Nanobody variants against a Haloarcula marismortui lyase

The nanobody covers a patch of loops, helices and strands on L-malyl-CoA/beta-methylmalyl-CoA lyase (citE1) from Haloarcula marismortui. This surface mixes aromatic and aliphatic side chains with charged and polar groups.

Target sequence: MTRLCRTFQTAPAAIPNDNSAKFLVSGLTSKGFQAPDWLVPDIEDGTAPSMKDEAVDNIIEHIPDHADDFAGDILPRVEWAYDDANARERGIEQVTRLAEAVGEELDGFVFPKVGRLDDVRDAAGVIADAERDAGLPEGTLEMAIILETAPGRSDLREICQYATDSRLSGLVFGPVDYTAELGGRTLDGERPRWDGLLEALSNETSAADIVAIGGPFDQLFHERAGVTYYNAEGYADQVAYEATIGIDGSWSLHPKQTEQANRIHMPTVEEMERDLHKIESFNEAKREGTGAVVVDGQMVDEATYKNFANTVKTVRAIDETHPAQTEAYYDDDLLARARDVELIFG

Starting nanobody: QVQLQESGGGLVQPGGSLRLSCAASGYTFDKYEMSWVRQAPGEGREWVSYISESGGSTYYADSVKGRFTIARDNVKNTLYLLMDSLKSDDTAVYYCARGFTVYIRGTYRNGDDVWGQGTQVTVSS

Co-folded model of the target and the binder:
């Protein structure tokens, strides 16, 4: 069963502002299509070095106030790096403190800058130790990692295979740190595209039935004539490309990006109409004793039926978590059909 | 639907004062930062001032510092620009804009996504 994650929204857990938890609380309280599937309170790159302790304090303070009303999942990004013992030590302390204080409200942790498979196993062990120390059942807290190092990329297949019997549930691409580690360059404002890596990520995570998440889009704004405009089209283009190649979710830096990515990752009204019609026609034919049927020039059998069922399953998963989104996106009749149709093969 | 409507512009002598207002509707006003932007005849748009959601943080372009004051009333969903010591260089169409801030890797990034229709300010003797 594929985990729902159309959106991976990082929110700095502390910022240099009178309201240091501003973005954390904004993420926890977002409504409608601005509500992410995964909220990532960010202790790591999103929080200044001098504010890491405050970031942890803010998570402990604010999560209990909002977790019951937050429909998605909450996975803080802790400090970590395969080649930095001090970062690993700080990350261990952060996981330990957070699991003890708010582990019942959290869904897992995100580990940045992981190395080869052994480093990923080490990170999973940190979570396991924290669960034990906090008195949480084994496997309560999931793990996602950011694929952004050369060693991590080298072990991509092995890491995804490890996920089959582990708490690892998602891989996230980190293009900035990855490019820097490889010695990549930005020429004439052109950033590396990494399409081949994204395709490999989609393939290996699909083989392991875990979530693949694209990297952040940091060209947030256009600048024209001395003013700065939100780059809605640039983000939409990246999210659409990610969806096209089978990436399950998109990284968001703000609720506005989350709204775009949530909508783009929705099955369209046209896709839903098409796939429901084929499912309903096949179900009718099966009740009448026919094993296959041609619908709109396409034969529908058990194998092709599963493709159409995936659309309905995706909509149902979104509907269970965020009924306000599905009720706003689909008309009442279409949504009722998606909710009610029997999935004979699935 | 998000709508921003500016008012309060007009003709004023150099050294004079004006107060611009921007009525906002169609969204939760106190969840968004706001800015004033102006466009002089034949010129591109120029950022003038910014105010945070609560009104606790404000910023000004160097060309208006000390003369202009941005303010907001989150009960009335209204943004203001108080302009004092006006100069001929301040002649422009003034727009209010809805924006937002992102904090990435230790840096604030700001931008605007919705604009009003503008109000004309003319400073001439």
């Amino acid at each position: 069963m594929t985990r729902l994650c159309r959106t991976f929204q990082t929110a700095p857990a502390a910022i240099p502002n009178d309201n240091s938890a501003k973005f954390l609380v904004s993420g926890l309280t977002s409504k409608g299509f601005q509500a992410p599937d995964w909220l990532v309170p960010d202790i790591e790159d999103g929080t200044a070095p001098s504010m890491k302790d405050e970031a942890v304090d803010n998570i402990i303070e604010h999560i209990p106030d909002h977790a019951d009303d937050f429909a998605g999942d909450i996975l803080p990004r802790v400090e970590w790096a395969y080649d930095d013992a001090n970062a690993r030590e700080r990350g261990i302390e952060q996981v330990t403190r957070l699991a003890e204080a708010v582990g019942e409200e959290l869904d897992g942790f995100v580990f940045p800058k992981v190395g080869r498979l052994d480093d990923v196993r080490d990170a999973a062990g940190v979570i396991a130790d924290a669960e034990r120390d906090a008195g949480l059942p084994e496997g309560t807290l999931e793990m996602a990692i950011i694929l952004e190092t050369a060693p991590g990329r080298s072990d991509l297949r092995e890491i995804c295979q490890y996920a089959t019997d582990s708490r690892l549930s998602g891989l996230v691409f980190g293009p900035v740190d990855y490019t820097a580690e490889l010695g990549g360059r930005t020429l004439d404002g052109e950033r590396p595209r990494w399409d081949g890596l994204l395709e490999a990520l989609s393939n290996e995570t699909s083989a392991a039935d875990i979530v693949a998440i694209g990297g952040p889009f940091d060209q947030l704004f256009h600048e024209r004539a001395g003013v700065t405009y939100y780059n809605a089209e640039g983000y939409a283009d990246q999210v659409a490309y990610e969806a096209t190649i089978g990436i399950d979710g998109s990284w968001s830096l703000h609720p506005k990006q989350t709204e775009q990515a949530n909508r783009i990752h929705m099955p369209t009204v046209e896709e839903m109409e098409r796939d429901l019609h084929k499912i309903e026609s096949f179900n009718e034919a099966k009740r009448e004793g026919t094993g296959a049927v041609v619908v709109d020039g396409q034969m529908v059998d058990e194998a092709t039926y599963k493709n159409f069922a995936n659309t309905v399953k995706t909509v149902r998963a979104i509907d269970e978590t965020h009924p306000a989104q599905t009720e706003a996106y689909y008309d009442d009749d279409l949504l009722a059909r998606a909710r009610d149709v029997e999935l004979i093969f699935g | 639907q998000v709508q921003l409507q500016e008012s309060g512009g007009g003709l004023v002598q150099p050294g004079g004062s004006l107060r611009l207002s921007c009525a906002a509707s169609g969204y939760t006003f106190d969840k968004y930062e706001m800015s004033w932007v102006r466009q002089a005849p034949g010129e591109g748009r120029e950022w003038v001032s910014y105010i945070s959601e609560s009104g606790g943080s404000t910023y000004y372009a160097d060309s208006v510092k000390g003369r202009f004051t941005i303010a907001r009333d989150n009960v009335k969903n209204t943004l203001y620009l108080l302009m004092d010591s006006l100069k001929s260089d301040d002649t422009a169409v003034y727009y209010c804009a809805r924006g937002f801030t992102v904090y990435i890797r230790g840096t604030y990034r700001n931008g605007d996504d919705v604009w009003g229709q503008g109000t004309q300010v003319t400073v001439s003797s």

All structures and outcomes here come from computation, and none has been measured. Numbering is sequential along each chain and follows no antibody scheme. Every edit is made in the binder, on the parent sequence, meaning the best design so far.

1. The edit p.Arg105Ile replaces a CDR3 arginine that forms salt bridges with target Asp45 and Asp177. The variant ranks worse and is set aside. It cannot be placed reliably on the target, so its contacts are unknown.

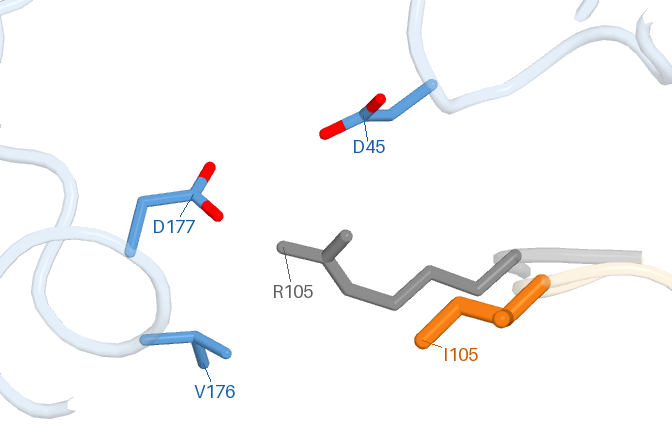
The edit p.Arg105Ile, with the old side chain gray, the new one orange, and target Asp45, Val176 and Asp177 blue. These views use one predicted model apiece and draw its polar contacts as dashes; the description keeps to bonds found in a majority of the models.

2. With p.Arg105Lys, a shorter cation faces the same two aspartates. Predicted binding is essentially unchanged, and the parent sequence stays. Lysine keeps the bridge to target Asp45, suggesting that the one to Asp177 is dispensable. Binder Glu33 also loses its bridge to target Lys22.

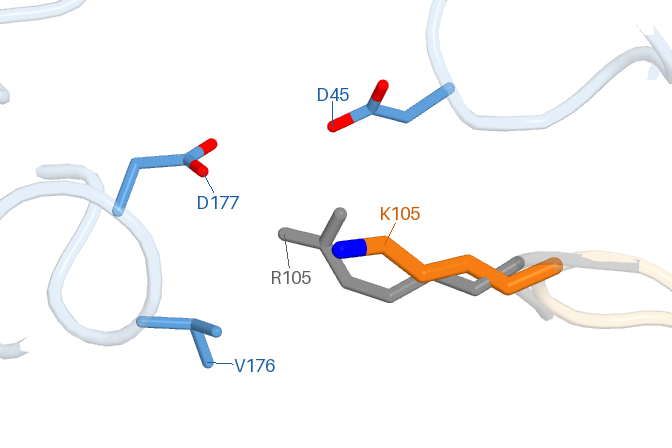
The edit p.Arg105Lys beside target Asp45, Val176 and Asp177.

3. In CDR3, p.Phe100Ser removes a ring nestled against target Phe221, Tyr230, His254 and Lys256. This is predicted to impair binding, so Phe100 stays. No dependable pose emerges, probably because a small polar serine cannot fill this largely aromatic site.

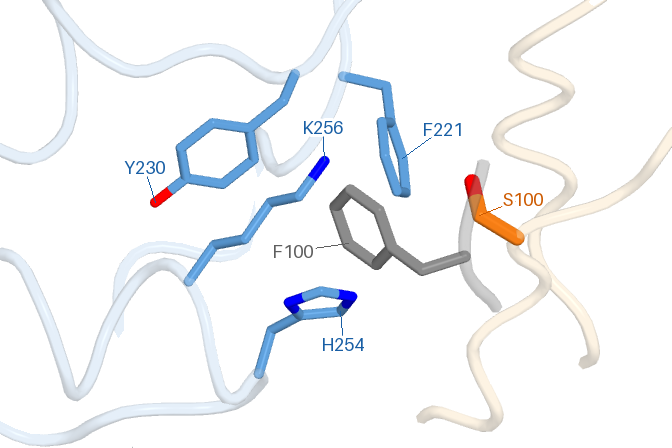
The edit p.Phe100Ser among target Phe221, Tyr230, His254 and Lys256.

4. The edit p.Arg105Met puts a flexible, neutral chain in place of the arginine bridging target Asp45 and Asp177. The modelled interface improves greatly, and the variant becomes the parent sequence. Methionine makes no lasting target contact, while binder Tyr108 gains packing against target Pro16 and binder Glu33 loses its bridge to target Lys22. These contacts do not readily explain the gain. Since isoleucine fares poorly, removing the charge is not enough, and an unbranched chain may suit the loop better.

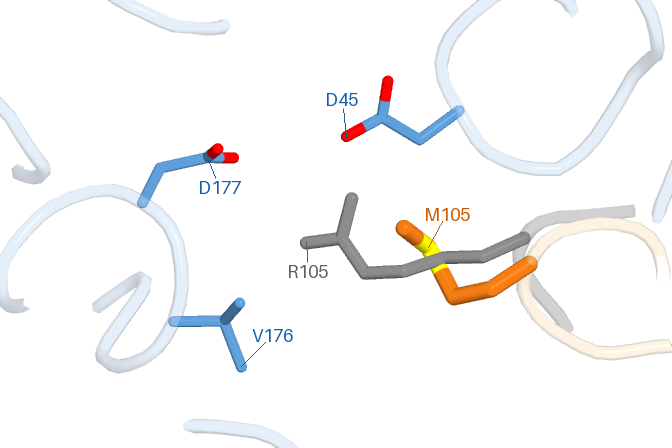
The edit p.Arg105Met with target Asp45, Val176 and Asp177.

5. This round combines p.Tyr32Lys and p.Tyr103Leu. Tyr32 in CDR1 grazes target Gln34, while Tyr103 in CDR3 lies against target Pro12, Ile15, Pro16 and Phe23. The result is a far poorer predicted binder and is dropped. Its placement is uncertain. Losing the broad ring at 103 is the likelier cause, although neither edit is tested alone.

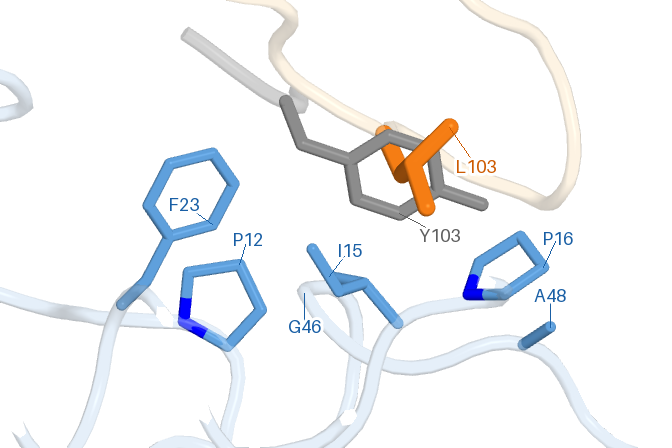
The edit p.Tyr103Leu with target Pro12, Ile15, Pro16 and Phe23.

6. Next, p.Tyr32Trp enlarges the residue skimming target Gln34, and p.Ile104Tyr alters a CDR3 residue resting on target Leu253. The pair is predicted to boost binding, and both edits are carried forward. Trp32 meets target His254 and Lys256, Tyr104 reaches target Asp218 as well as Leu253, and binder Lys31 gains a hydrogen bond to the backbone of target Thr29. Larger rings plausibly cover more surface, but their contributions cannot be separated.

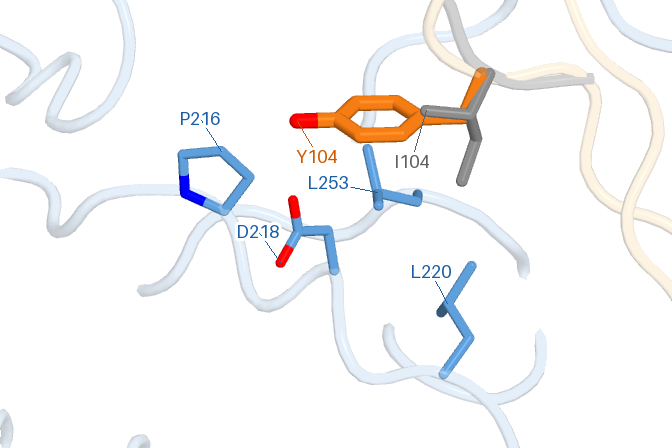
The edit p.Ile104Tyr near target Asp218, Leu220 and Leu253.

7. The edits p.Gly111Val and p.Asp113Val both fall in CDR3. Gly111 brushes target Phe221 and Thr228, while Asp113 lies against target Tyr230 and Lys256, forming a salt bridge with the lysine. The modelled interface deteriorates sharply, and neither edit is kept. The binder shifts, with Val111 against target Phe221 and Val113 just reaching target Val227. Polar contacts form with target Asn17, Asp18 and Lys22, but CDR1 loses its hold on target Thr29 and His254. The missing salt bridge or the added bulk at 111 could be responsible.

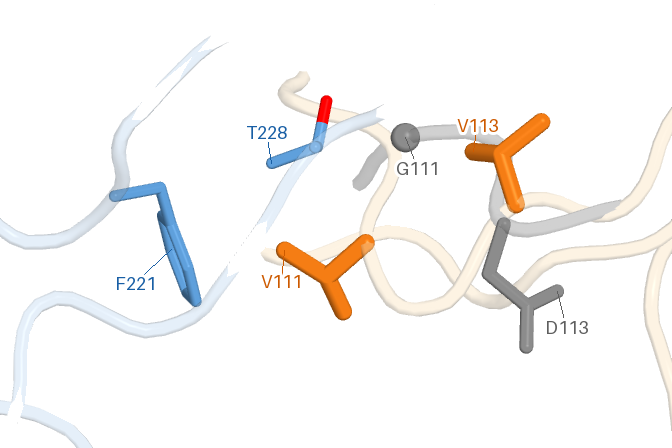
The edits p.Gly111Val and p.Asp113Val near target Phe221 and Thr228, with the old binder laid onto the new pose.

8. Here p.Tyr103Phe removes the hydroxyl from the ring against target Pro12, Ile15, Pro16 and Phe23, and p.Tyr104Ile reverts the residue touching target Asp218 and Leu253. The variant ranks far worse, so both tyrosines stay. No reliable pose is found. Because earlier designs dock with Ile104, the Tyr103 hydroxyl may matter, though its modelled contacts do not show why.

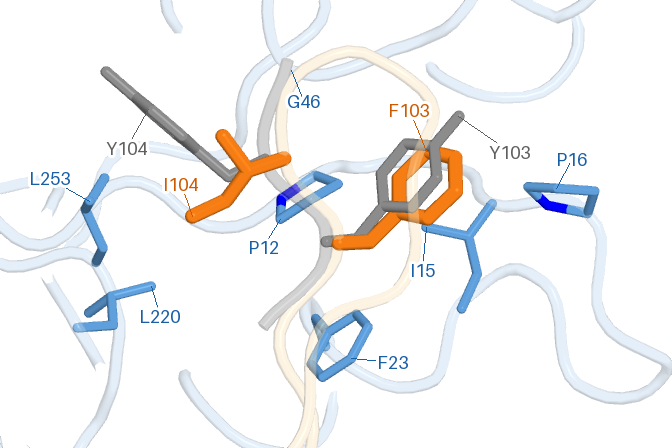
The edits p.Tyr103Phe and p.Tyr104Ile with target Pro12, Ile15, Pro16, Phe23 and Leu253.

9. The edit p.Lys31Arg changes a CDR1 lysine hydrogen-bonded to target Thr29, and p.Asn110His changes a CDR3 residue in faint contact with target Phe221 and Thr228. Together they are predicted to improve binding, and both enter the parent sequence. Arg31 hydrogen-bonds to target Ser26, Thr29 and Ser30, including the Ser26 backbone, whereas His110 remains peripheral. The guanidinium group, able to donate in several directions, is a plausible but unisolated cause.

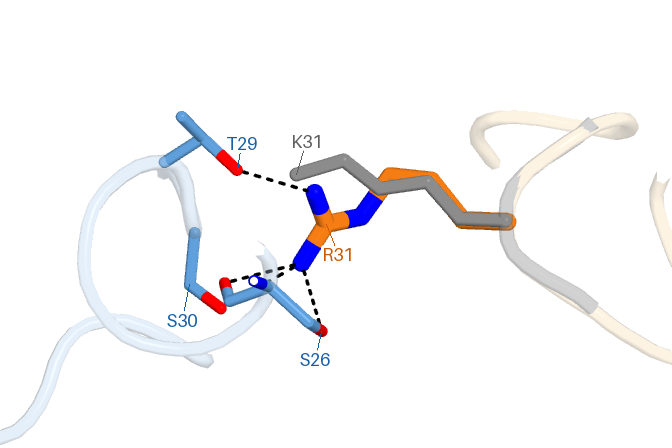
The edit p.Lys31Arg beside target Ser26, Thr29 and Ser30.

10. This round pairs p.Arg31Lys, at the arginine bonded to target Ser26, Thr29 and Ser30, with p.Val102Tyr, at a CDR3 valine seated on target Leu220 and His254. The variant is a much poorer predicted binder and is discarded. It has no trustworthy pose. Earlier designs dock with Lys31, so crowding by tyrosine may be to blame, perhaps compounded by the loss of arginine's hydrogen bonds.

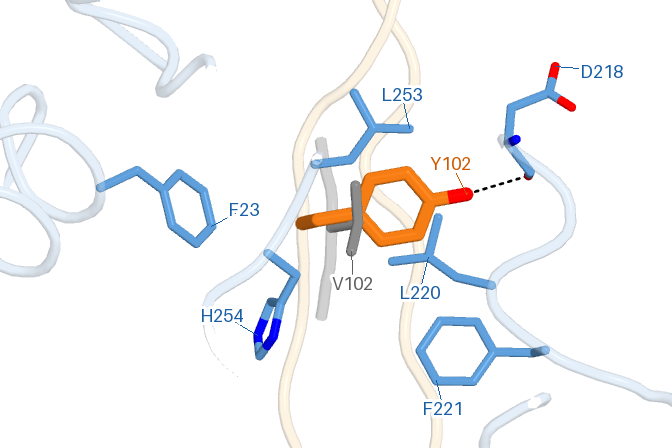
The edit p.Val102Tyr among target Leu220, Phe221, Leu253 and His254.

11. In CDR3, p.Asp112Phe alters a residue whose backbone hydrogen-bonds to the backbone of target Thr228 and Tyr230. The design ranks about the same, leaving the parent sequence in place. The strand pairing persists, and the ring adds contact with target Val227 to no evident benefit.

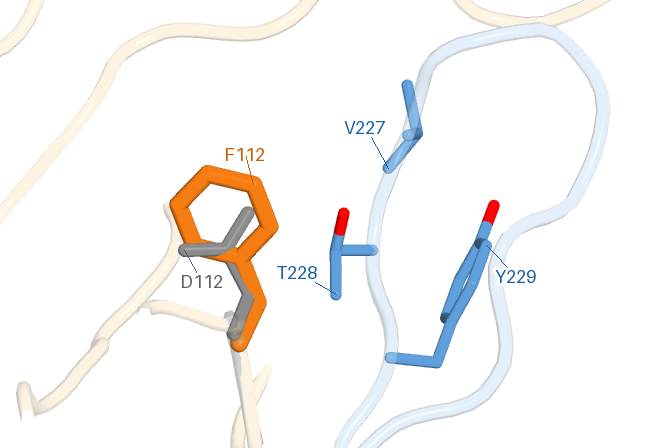
The edit p.Asp112Phe along target Val227, Thr228 and Tyr229.

12. The edit p.Asp112Met replaces the same strand-pairing aspartate. It gives a better predicted binder and is retained. The backbone bonds to target Thr228 and Tyr230 are unchanged, so contacts leave the gain unexplained. A pliable neutral chain may fit beside the strand more easily than a charge or a rigid ring.

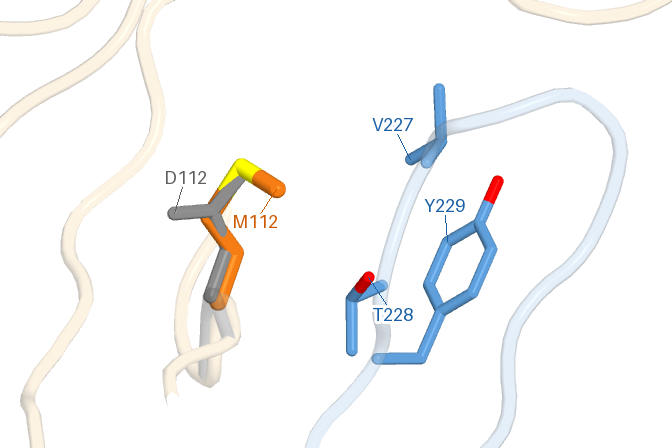
The edit p.Asp112Met along target Val227, Thr228 and Tyr229.

13. The CDR3 edits p.Thr101Leu and p.Arg109His come together. Thr101 lightly touches target Phe23 and His254, and Arg109 leans on target Phe221. They are predicted to diminish binding and are not kept. Leu101 presses on target Phe23, His109 contacts target Leu220 and Phe221, and binder Glu33 regains its bridge to target Lys22. However, binder Arg31 trades hydrogen bonds to target Ser26 and Ser30 for more contact with Thr29, which may outweigh the added packing.

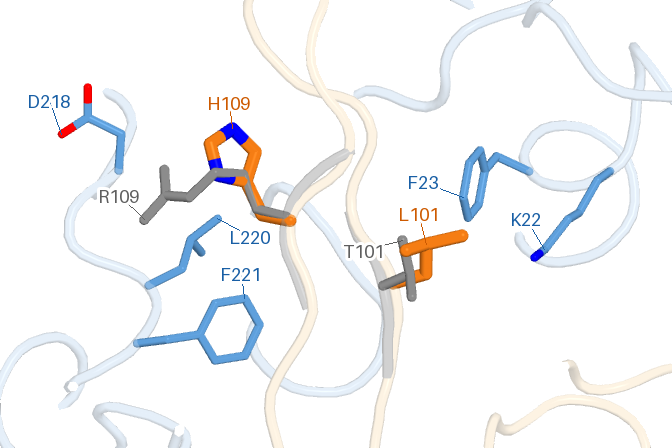
The edits p.Thr101Leu and p.Arg109His with target Phe23, Leu220 and Phe221.

14. Glutamine enters twice through p.Thr101Gln and p.His110Gln. Thr101 sits at the fringe of target Phe23 and His254, and His110 at that of target Phe221 and Thr228. The variant ranks worse, and the parent sequence stands. Both glutamines make only glancing contacts, and binder Trp32 adds packing against target Gln34, so the contacts offer no clear reason.

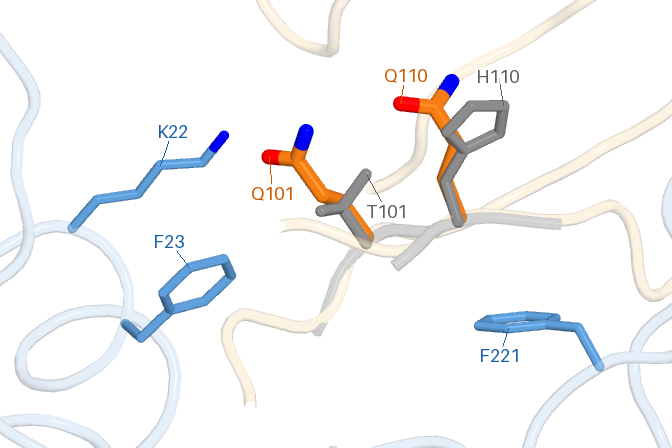
The edits p.Thr101Gln and p.His110Gln near target Lys22, Phe23 and Phe221.

15. The edit p.Thr101Phe replaces the threonine grazing target Phe23 and His254. It accompanies p.Tyr108Phe, at a CDR3 tyrosine that covers target Ile15 and Pro16 and hydrogen-bonds to the Pro16 backbone. The modelled interface deteriorates greatly, and both edits are rejected. Phe101 still makes little contact, and Phe108 keeps the packing without the hydrogen bond. Despite new contacts elsewhere, binder Arg31 loses its bonds to target Ser26 and Thr29. These polar losses probably contribute, though neither edit can be singled out.

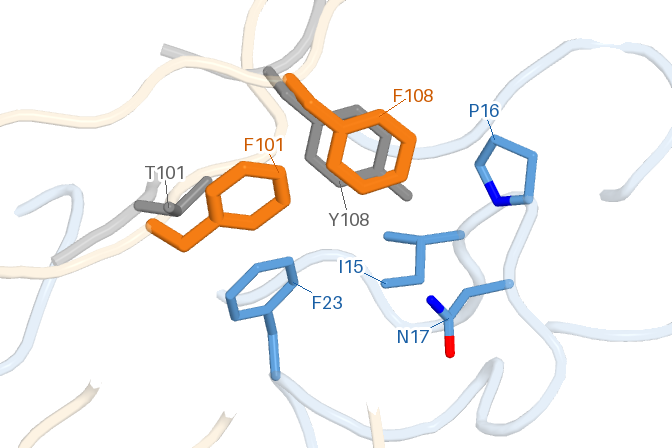
The edits p.Thr101Phe and p.Tyr108Phe with target Ile15, Pro16, Asn17 and Phe23.

The best design is that of round 12, which ranks far better than the start and has a confidently predicted interface. It carries p.Lys31Arg, p.Tyr32Trp, p.Ile104Tyr, p.Arg105Met, p.Asn110His and p.Asp112Met.

Final sequence: QVQLQESGGGLVQPGGSLRLSCAASGYTFDRWEMSWVRQAPGEGREWVSYISESGGSTYYADSVKGRFTIARDNVKNTLYLLMDSLKSDDTAVYYCARGFTVYYMGTYRHGMDVWGQGTQVTVSS

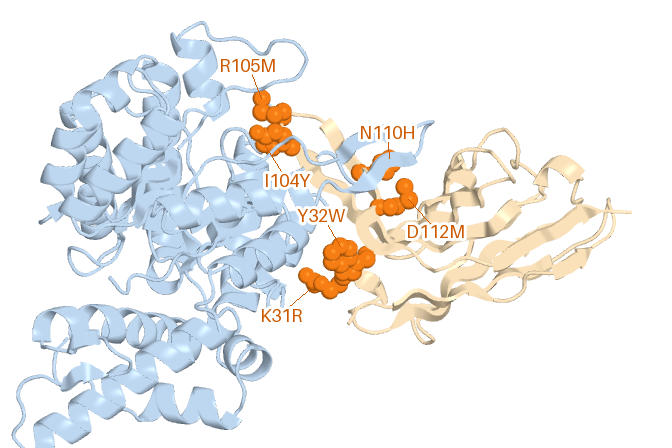
The final complex, with the target pale blue, the binder pale orange, and side chains that differ from the start as orange spheres.

The predictions favor an interface carried by an aromatic CDR3. Binder Phe100 sits against target Phe221, Tyr230 and His254, binder Tyr103 and Tyr108 cover the loop around target Pro16, and binder Tyr104 lies on target Asp218 and Leu253. A compact valine suits binder position 102, and an aspartate at 113 complements target Lys256. Methionine is preferred at binder positions 105 and 112, the latter pairing with a target strand through its backbone. In CDR1, the favored design offers Arg31 to the hydroxyls of target Ser26, Thr29 and Ser30, and Trp32 to target His254 and Lys256.

The predictions disfavor serine at binder position 100 and isoleucine at 105. On the less certain evidence of paired edits, they also discourage enlarging positions 101, 102 or 111, removing the charge at 113, and stripping the hydroxyls from Tyr103 and Tyr108.